Q: The target is an RNase H type-1 domain-containing protein from Eubacteriales, possibly just one domain of it: MRVDIYITSQFTGRVTRGHGVYGIVLVTEINGKKYAKAHMAGWNDISYQKLSARAVVDAIQCMNTSAQVVIHLDNAYAEHMAKKGSADGNAYSELWSTFYKKSKEMEQVKVERCSKHEYTEYLHQRMRERQYTVTCVPIHLHN

The starting design is an 82-residue minibinder: MEVLSIRKRNKGGLDEVILVARDDESGRIYEFILAYRRKDGKVYVRLLYAVDMKTGNTLSDELAEKFEDEAERYAKEFLRRN

A model of the two together, with the target as the first chain:
Amino acid sequence: MRVDIYITSQFTGRVTRGHGVYGIVLVTEINGKKYAKAHMAGWNDISYQKLSARAVVDAIQCMNTSAQVVIHLDNAYAEHMAKKGSADGNAYSELWSTFYKKSKEMEQVKVERCSKHEYTEYLHQRMRERQYTVTCVPIHLHN
Amino acid sequence: MEVLSIRKRNKGGLDEVILVARDDESGRIYEFILAYRRKDGKVYVRLLYAVDMKTGNTLSDELAEKFEDEAERYAKEFLRRN
């Protein structure tokens, strides 16, 4: 079984601290029928790298069976880390290790760069309509 | 920083600047990856991440922030000429 995962994200602010949202669409086709599932999440007071890692982890954790997975990423950092295969010596190693562990449960995981896909406008519209939950980092972490 | 190389890259429809530079203080060489776009004659640039070229590791948030403004300035200047 093949599953295509499409990720679209938006981030505003400085690389270490900003506001972001990502949308995820998982698509599979069984016997000519197409099945799709969407997930979205927003985050305040988050770094660009952390947001990007959360998006990829959330995406792969939606998998509940082994499959051939192709992840279509809109983000160079996430592509770099997903292909690297090890987070040793890198920030957010717990998040990336979660991704690598889940990826090993899959038959195959491929990562490709894609800035625009057939779900881009759908996800952008849900973002404009605020159809997602926002998670905030406690302020005391900055003091 | 001392700029060693700078170039544009388009991958998967994403416009990027790849800036390789030496940090004057540490002597370390970093590769900075920045997103860019052009709109209404203006150039917008954002640092995405950087890599320590000796170790292959991405820079921590704190270290990346140290270079963020300077890296974005060099990328903007390059894009205005190219």

How does it sit?

A: The structures and binding changes discussed here all come from computation, with nothing measured at the bench. The binder's first helix carries Asp61, Glu65, Glu68 and Asp69 alongside target Arg14, Val15, Thr16, Ser47 and Tyr92. Its fourth strand and the following loop meet the target's helical residues Tyr48, Ala76, Tyr77 and His80, and loop residue Asn90. Its first two strands and their connecting turn lie by target Arg113 and Ser115.

Q: Does mutating binder Tyr49 to Gln make the association less stable?

A: Yes, it is predicted to be far less stable. On the fourth strand, Tyr49 rests against target Ala76, Tyr77 and His80. Gln keeps the latter two but loses Ala76, and binder Glu68 stops packing against target Arg14, although Gly56 gains a backbone hydrogen bond to target His80. A polar amide probably suits this largely nonpolar patch poorly.

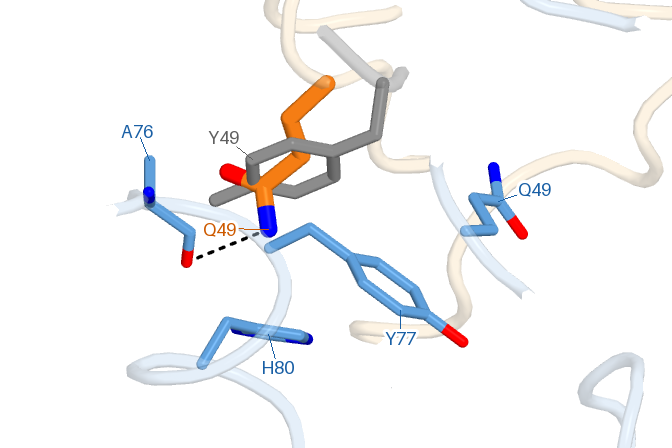
Tyr49 to Gln beside target Ala76, Tyr77 and His80, with the old side chain gray, the new one orange and target residues blue. Throughout, dashed lines are the polar contacts of just the one model drawn; the text counts only contacts that most of the models share.

Q: How does binder Glu68 to Trp change binding?

A: It erodes predicted binding. Trp still lies against target Arg14 and Val15, but this helix position loses its salt bridge to Arg14 and its hydrogen bond to the Val15 backbone. Packing alone seems unable to replace the carboxylate.

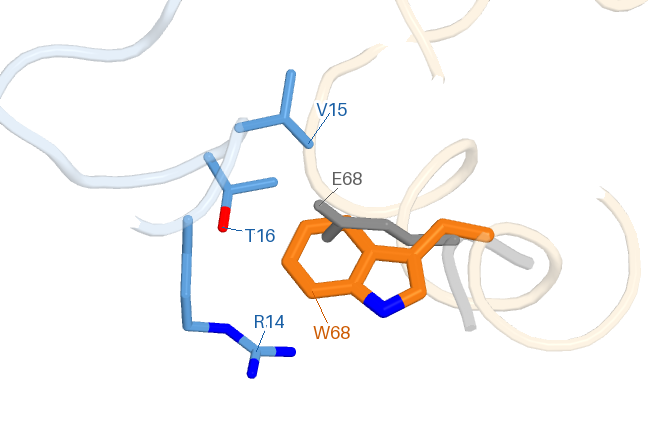
Glu68 to Trp near target Arg14, Val15 and Thr16.

Q: Can a variant with binder Tyr49 to Met and Asn57 to Phe out-bind the current lead?

A: No, it is predicted to fall far short. Met keeps the same target neighbors as Tyr. In the loop, Phe57 still touches target Gly89 but loses Asn57's packing and hydrogen bond with target Asn90. Binder Leu59 also loses its backbone bond to target Gln49. The missing polar links may matter, but this variant cannot separate the two mutations.

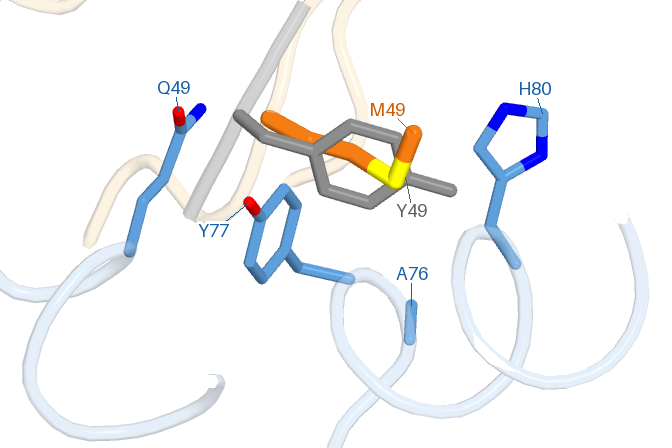
Tyr49 to Met beside target Ala76, Tyr77 and His80.

Q: Should binder Gly12 to Ser go into affinity maturation?

A: It is optional, as predicted binding hardly moves. Ser preserves the turn's backbone bonds from position 12 to target Ser115, packs against target Arg113 and bonds to its backbone. However, binder Gly13 loses its bond to Ser115, and Glu65 and Glu68 each lose a contact with target Arg14. Gains and losses may cancel, and Gly stays.

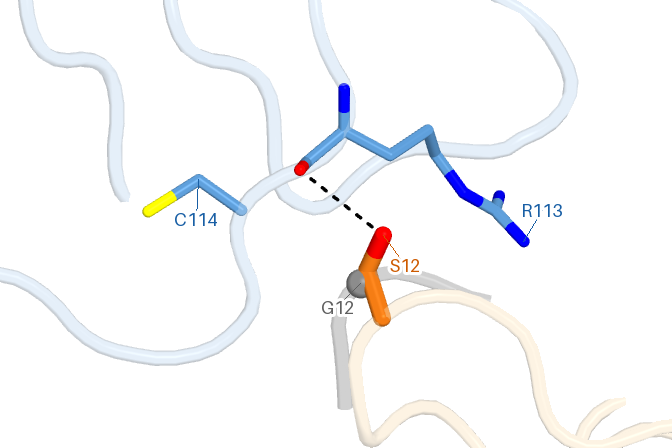
Gly12 to Ser near target Arg113 and Cys114.

Q: Do binder Ile33 to Val and Asp61 to Glu together destabilize the association?

A: Yes, the modelled association is less stable. Either residue at strand position 33 only grazes target Ala76. Glu61 retains Asp's hydrogen bonds to target Ser47 and Tyr92, but binder Leu59 loses its bond to target Gln49, and Glu68 its bond to target Val15 and packing against Arg14. The longer acid might nudge the helix, though neither mutation is isolated.

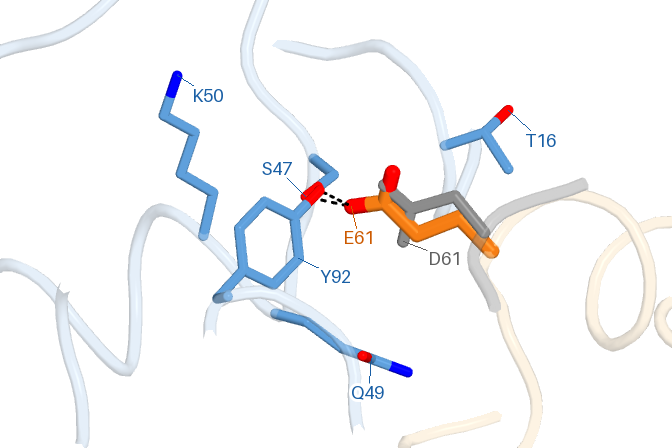
Asp61 to Glu near target Thr16, Ser47 and Tyr92.

Q: What does binder Leu48 to Phe do to binding?

A: It is expected to weaken it. Leu48, on the fourth strand, packs against target Tyr48, and Phe reaches target Ala76 as well. The extra contact does not explain a loss, but the ring may be too bulky here.

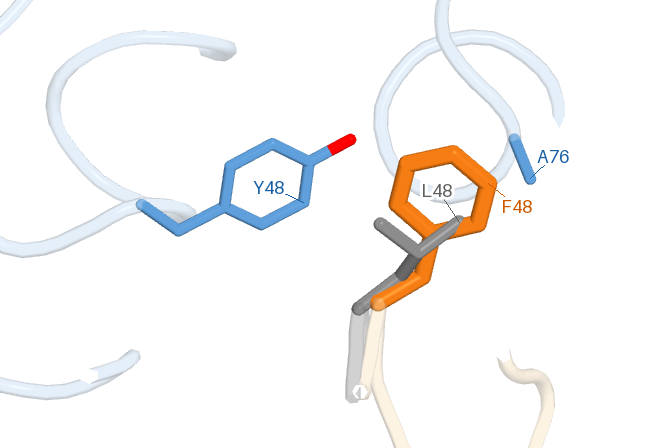
Leu48 to Phe beside target Tyr48 and Ala76.

Q: Can the binder Thr58 to Trp variant beat the current lead?

A: No, its predicted binding is far poorer. Thr58, in the loop, nestles against target Tyr77 and hydrogen-bonds to target Asn90 through both side chain and backbone. With Trp, the binder cannot be placed reliably, so its new contacts are uncertain. A large ring plausibly cannot fit where the small hydroxyl-bearing side chain does.

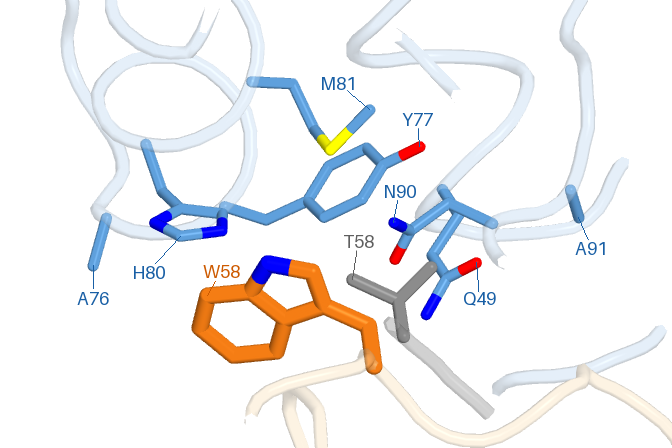
Thr58 to Trp near target Tyr77, His80 and Asn90.

Q: Is binder Leu48 to Gly worth including in affinity maturation?

A: Yes, it boosts predicted binding, and this variant becomes the current lead. Gly gives up the packing against target Tyr48 and merely brushes target Val15, Tyr48 and Gln49. Given the result with Phe, removing bulk may let the surrounding interface settle more comfortably.

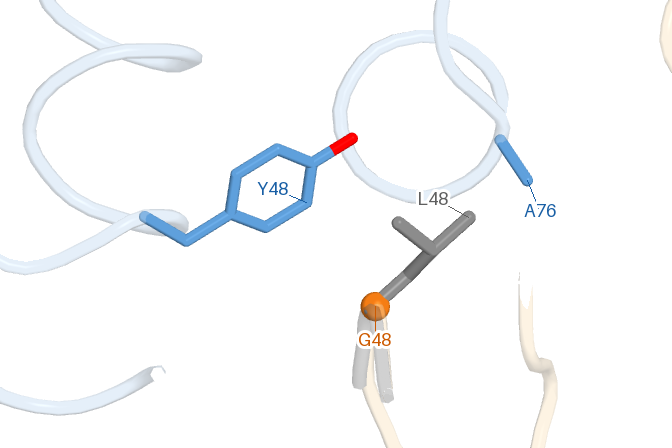
Leu48 to Gly beside target Tyr48 and Ala76.

Q: With Gly48 in place, does binder Gly12 to Ile make the complex less stable?

A: Yes, much less stable in the prediction. The backbone bonds from position 12 to target Ser115 vanish, as does binder Lys11's salt bridge to target Glu79. Lys11 also leaves the like charges of target Lys83 and Arg113, and binder Leu14 gains contact with target Cys114. The turn may accommodate a small Ser but not a branched Ile.

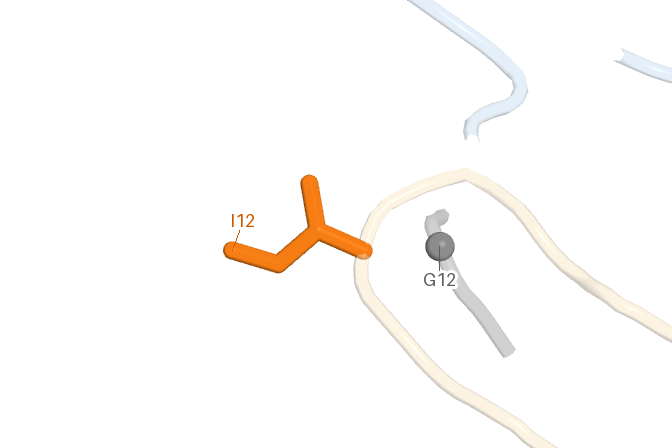
Gly12 to Ile, with the old binder laid onto the new pose and no target residue near enough to draw.

Q: How does binder Tyr49 to Phe affect binding?

A: It strengthens predicted binding, so Phe49 joins Gly48 in the current lead. The ring meets target Ala76, Tyr77 and His80 just as before, so the contacts alone give no reason. Perhaps dropping the hydroxyl avoids the cost of partly burying a polar group.

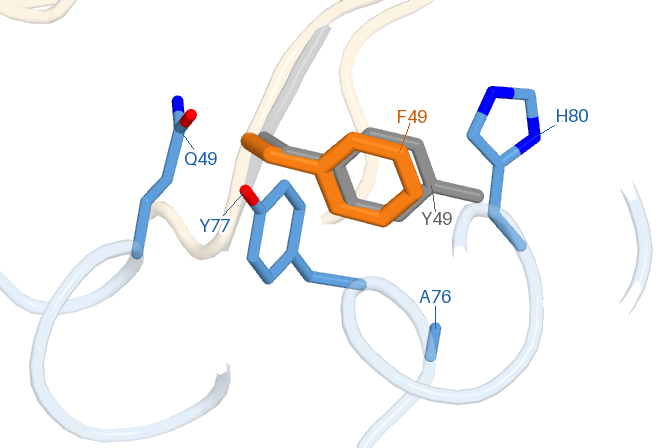
Tyr49 to Phe beside target Ala76, Tyr77 and His80.

Q: Can binder Glu68 to Asn out-bind the current lead?

A: No, it is computed to fall short. The shorter, neutral Asn makes no lasting contact with target Arg14 or Val15, and neighboring binder Asp69 loses its own salt bridge to Arg14. Being polar is apparently insufficient without Glu's charge and reach.

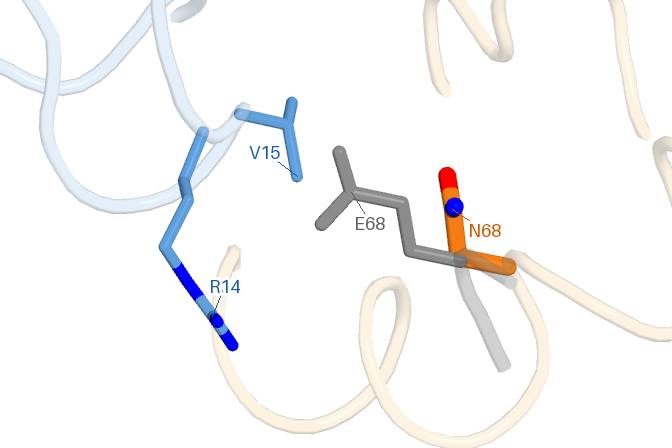
Glu68 to Asn near target Arg14 and Val15.

Q: Should binder Phe49 to Met go into the maturation round?

A: It is optional, with predicted binding about level, and the lead keeps Phe. Met covers the same target patch, while binder Ile33 now packs against target Ala76 and Arg46 against target Tyr48. Nonpolar character seems more important than a ring. This also points toward Asn57 to Phe as the problem in the earlier pair, though the background differs.

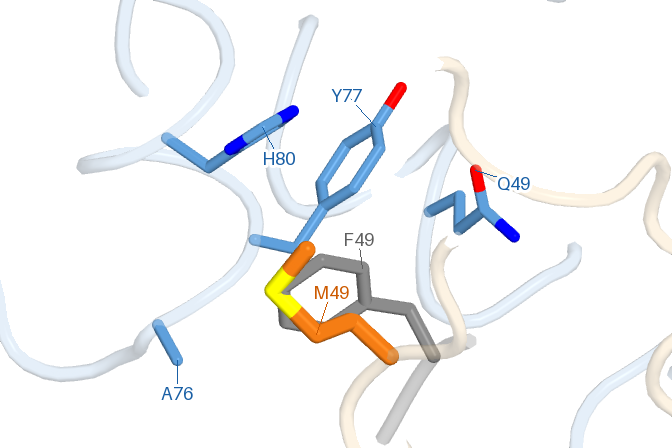
Phe49 to Met beside target Ala76, Tyr77 and His80.

Q: Does binder Glu68 to Ala loosen the association?

A: Yes, the predicted association is less stable. Ala loses steady contact with target Arg14 and Val15, and binder Asp69 again loses its salt bridge, although Arg46 gains packing against target Tyr48. Trp, Asn and Ala all lack the carboxylate, which is the likely common cause.

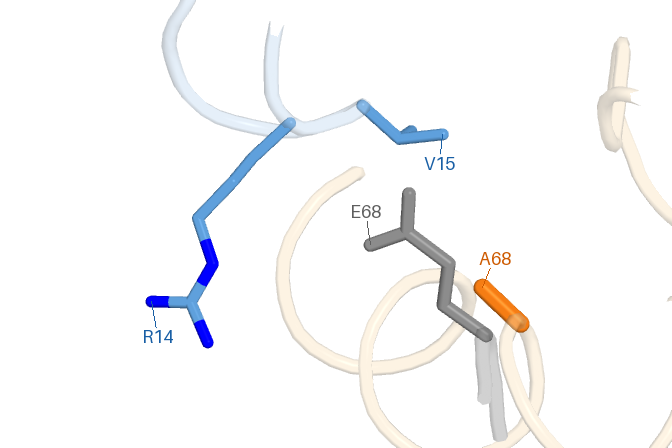
Glu68 to Ala near target Arg14 and Val15.

Q: How does binder Leu14 to Asp change binding?

A: It leaves predicted binding much as it is, so it is not carried forward. On the second strand, Leu packs against target Asp74, Arg113 and Ser115. Asp instead forms a salt bridge with Arg113 and a hydrogen bond with Ser115, apparently an even trade at this polar site.

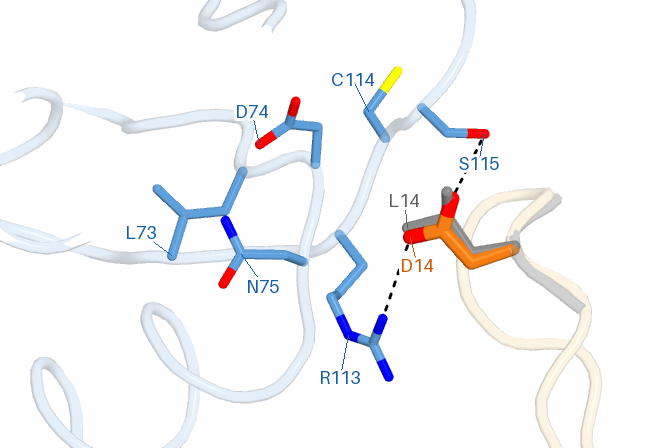
Leu14 to Asp near target Asp74, Arg113 and Ser115.

Q: Can binder Ile33 to Met outdo the current lead?

A: No, they roughly tie in the prediction, and Ile stays. Ile33 only skims target Ala76 and Met makes no consistent contact, so this third-strand position probably contributes little.

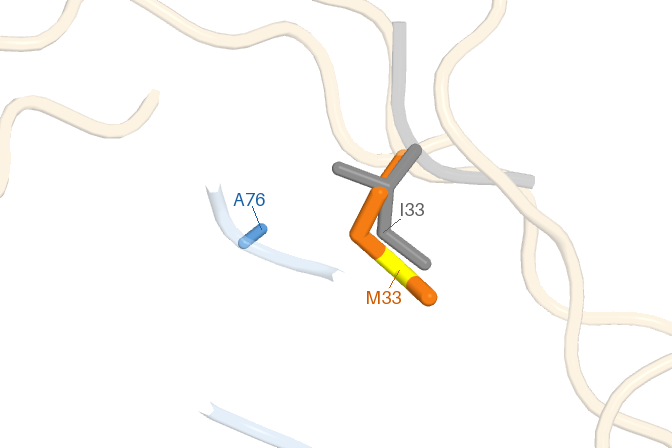
Ile33 to Met near target Ala76.

Q: Should binder Arg9 to Tyr and Glu65 to Leu go into affinity maturation together?

A: No, the pair is predicted to undermine binding severely. Tyr9 removes a positive charge from the first strand near target Arg113, but scarcely touches that residue. Leu65 still packs against target Thr16, yet loses the hydrogen bond to it and the salt bridge to target Arg14. Binder Leu59 loses its bond to target Gln49, while Arg46 gains contact with target Tyr48. Losing the acid is a plausible cause, but it is not tested alone.

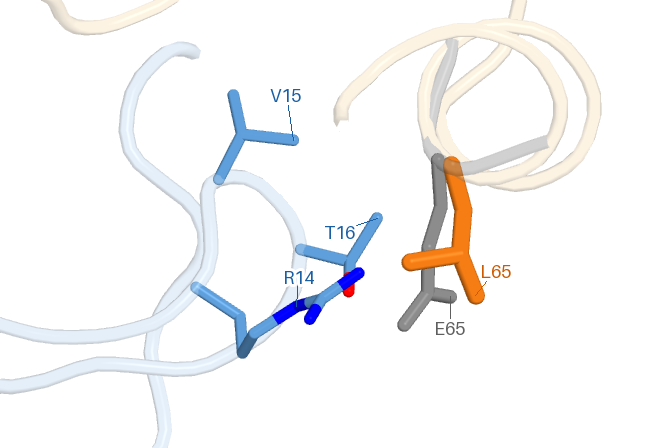
Glu65 to Leu near target Arg14, Val15 and Thr16.

Q: Now that the lead carries Phe49 too, does binder Gly12 to Ile make the association less stable?

A: Yes, predicted stability again drops sharply. Ile keeps one backbone hydrogen bond to target Ser115 but loses the backbone-to-backbone pairing. That pairing survives with Ser and disappears in both Ile variants, suggesting that the turn's geometry matters.

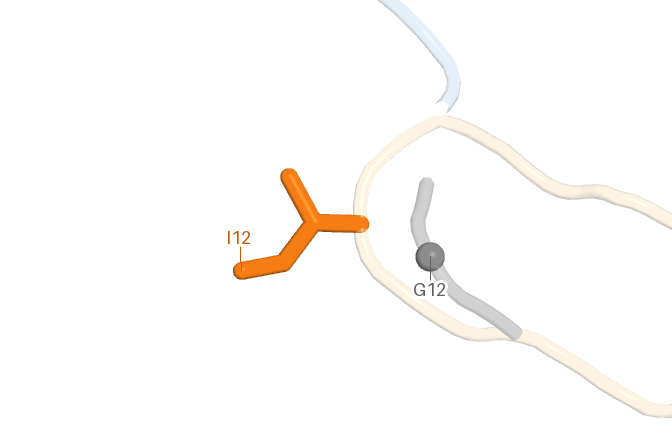
Gly12 to Ile, with the old binder overlaid on the new pose and no target residue within drawing range.

Q: What do binder Leu14 to Ser and Gly56 to Tyr together do to binding?

A: They boost predicted binding, and both enter the current lead. Ser14 only lightly touches target Asp74, Arg113 and Ser115, where Leu was packed. In the loop, Gly56 hardly reaches target His80 and Lys84, whereas Tyr56 makes a backbone hydrogen bond to His80. Binder Asn57 adds a hydrogen bond to target Lys84, and Arg46 packs against target Tyr48. A better-seated loop could explain the gain, but neither mutation can be credited alone.

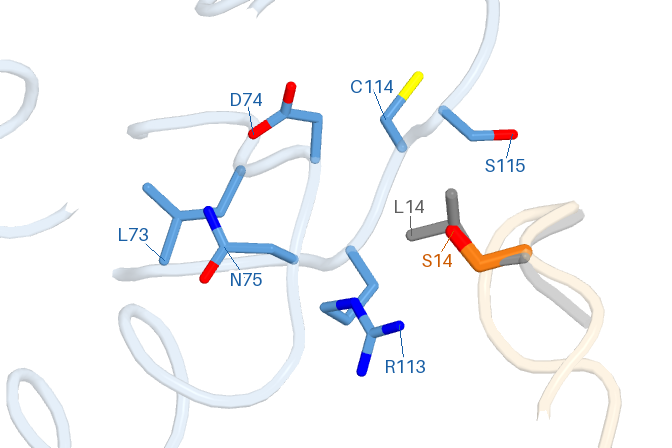
Leu14 to Ser near target Asp74, Arg113 and Ser115.

Q: Which design is best overall?

A: The one combining Leu14 to Ser, Leu48 to Gly, Tyr49 to Phe and Gly56 to Tyr. It has a confidently modelled interface and is predicted to bind far better than the start.

Its sequence is: MEVLSIRKRNKGGSDEVILVARDDESGRIYEFILAYRRKDGKVYVRLGFAVDMKTYNTLSDELAEKFEDEAERYAKEFLRRN

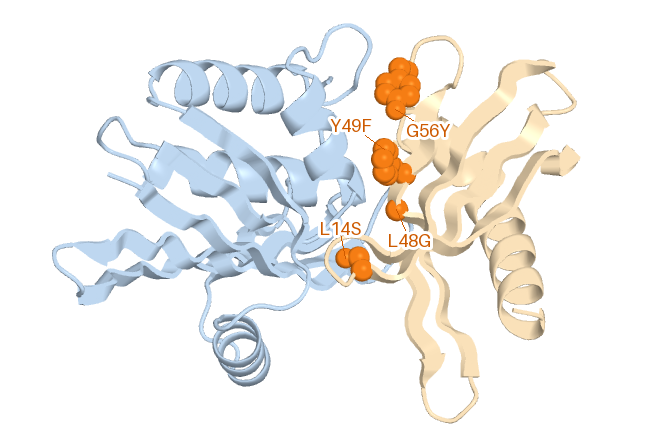
The whole final complex, with the target pale blue, the binder pale orange and side chains that differ from the start as orange spheres.

Q: What does this target want from a binder?

A: The predictions favor acids facing target Arg14, most clearly binder Glu68, accompanied by Glu65 and Asp69, with Asp61 bonding to target Ser47 and Tyr92. They favor nonpolar Phe or Met at binder position 49 against target Ala76, Tyr77 and His80, with Gly next door at 48. Small polar residues, binder Asn57 and Thr58, suit target Asn90, and Gly or Ser at binder position 12 preserves backbone pairing with target Ser115. Binder positions 14 and 33 appear more forgiving, and Ser14 with Tyr56 is favored as a pair. The changes to avoid, by these predictions, are added bulk at binder positions 12, 48 and 58, a polar amide at 49, and removal of the acid at 68.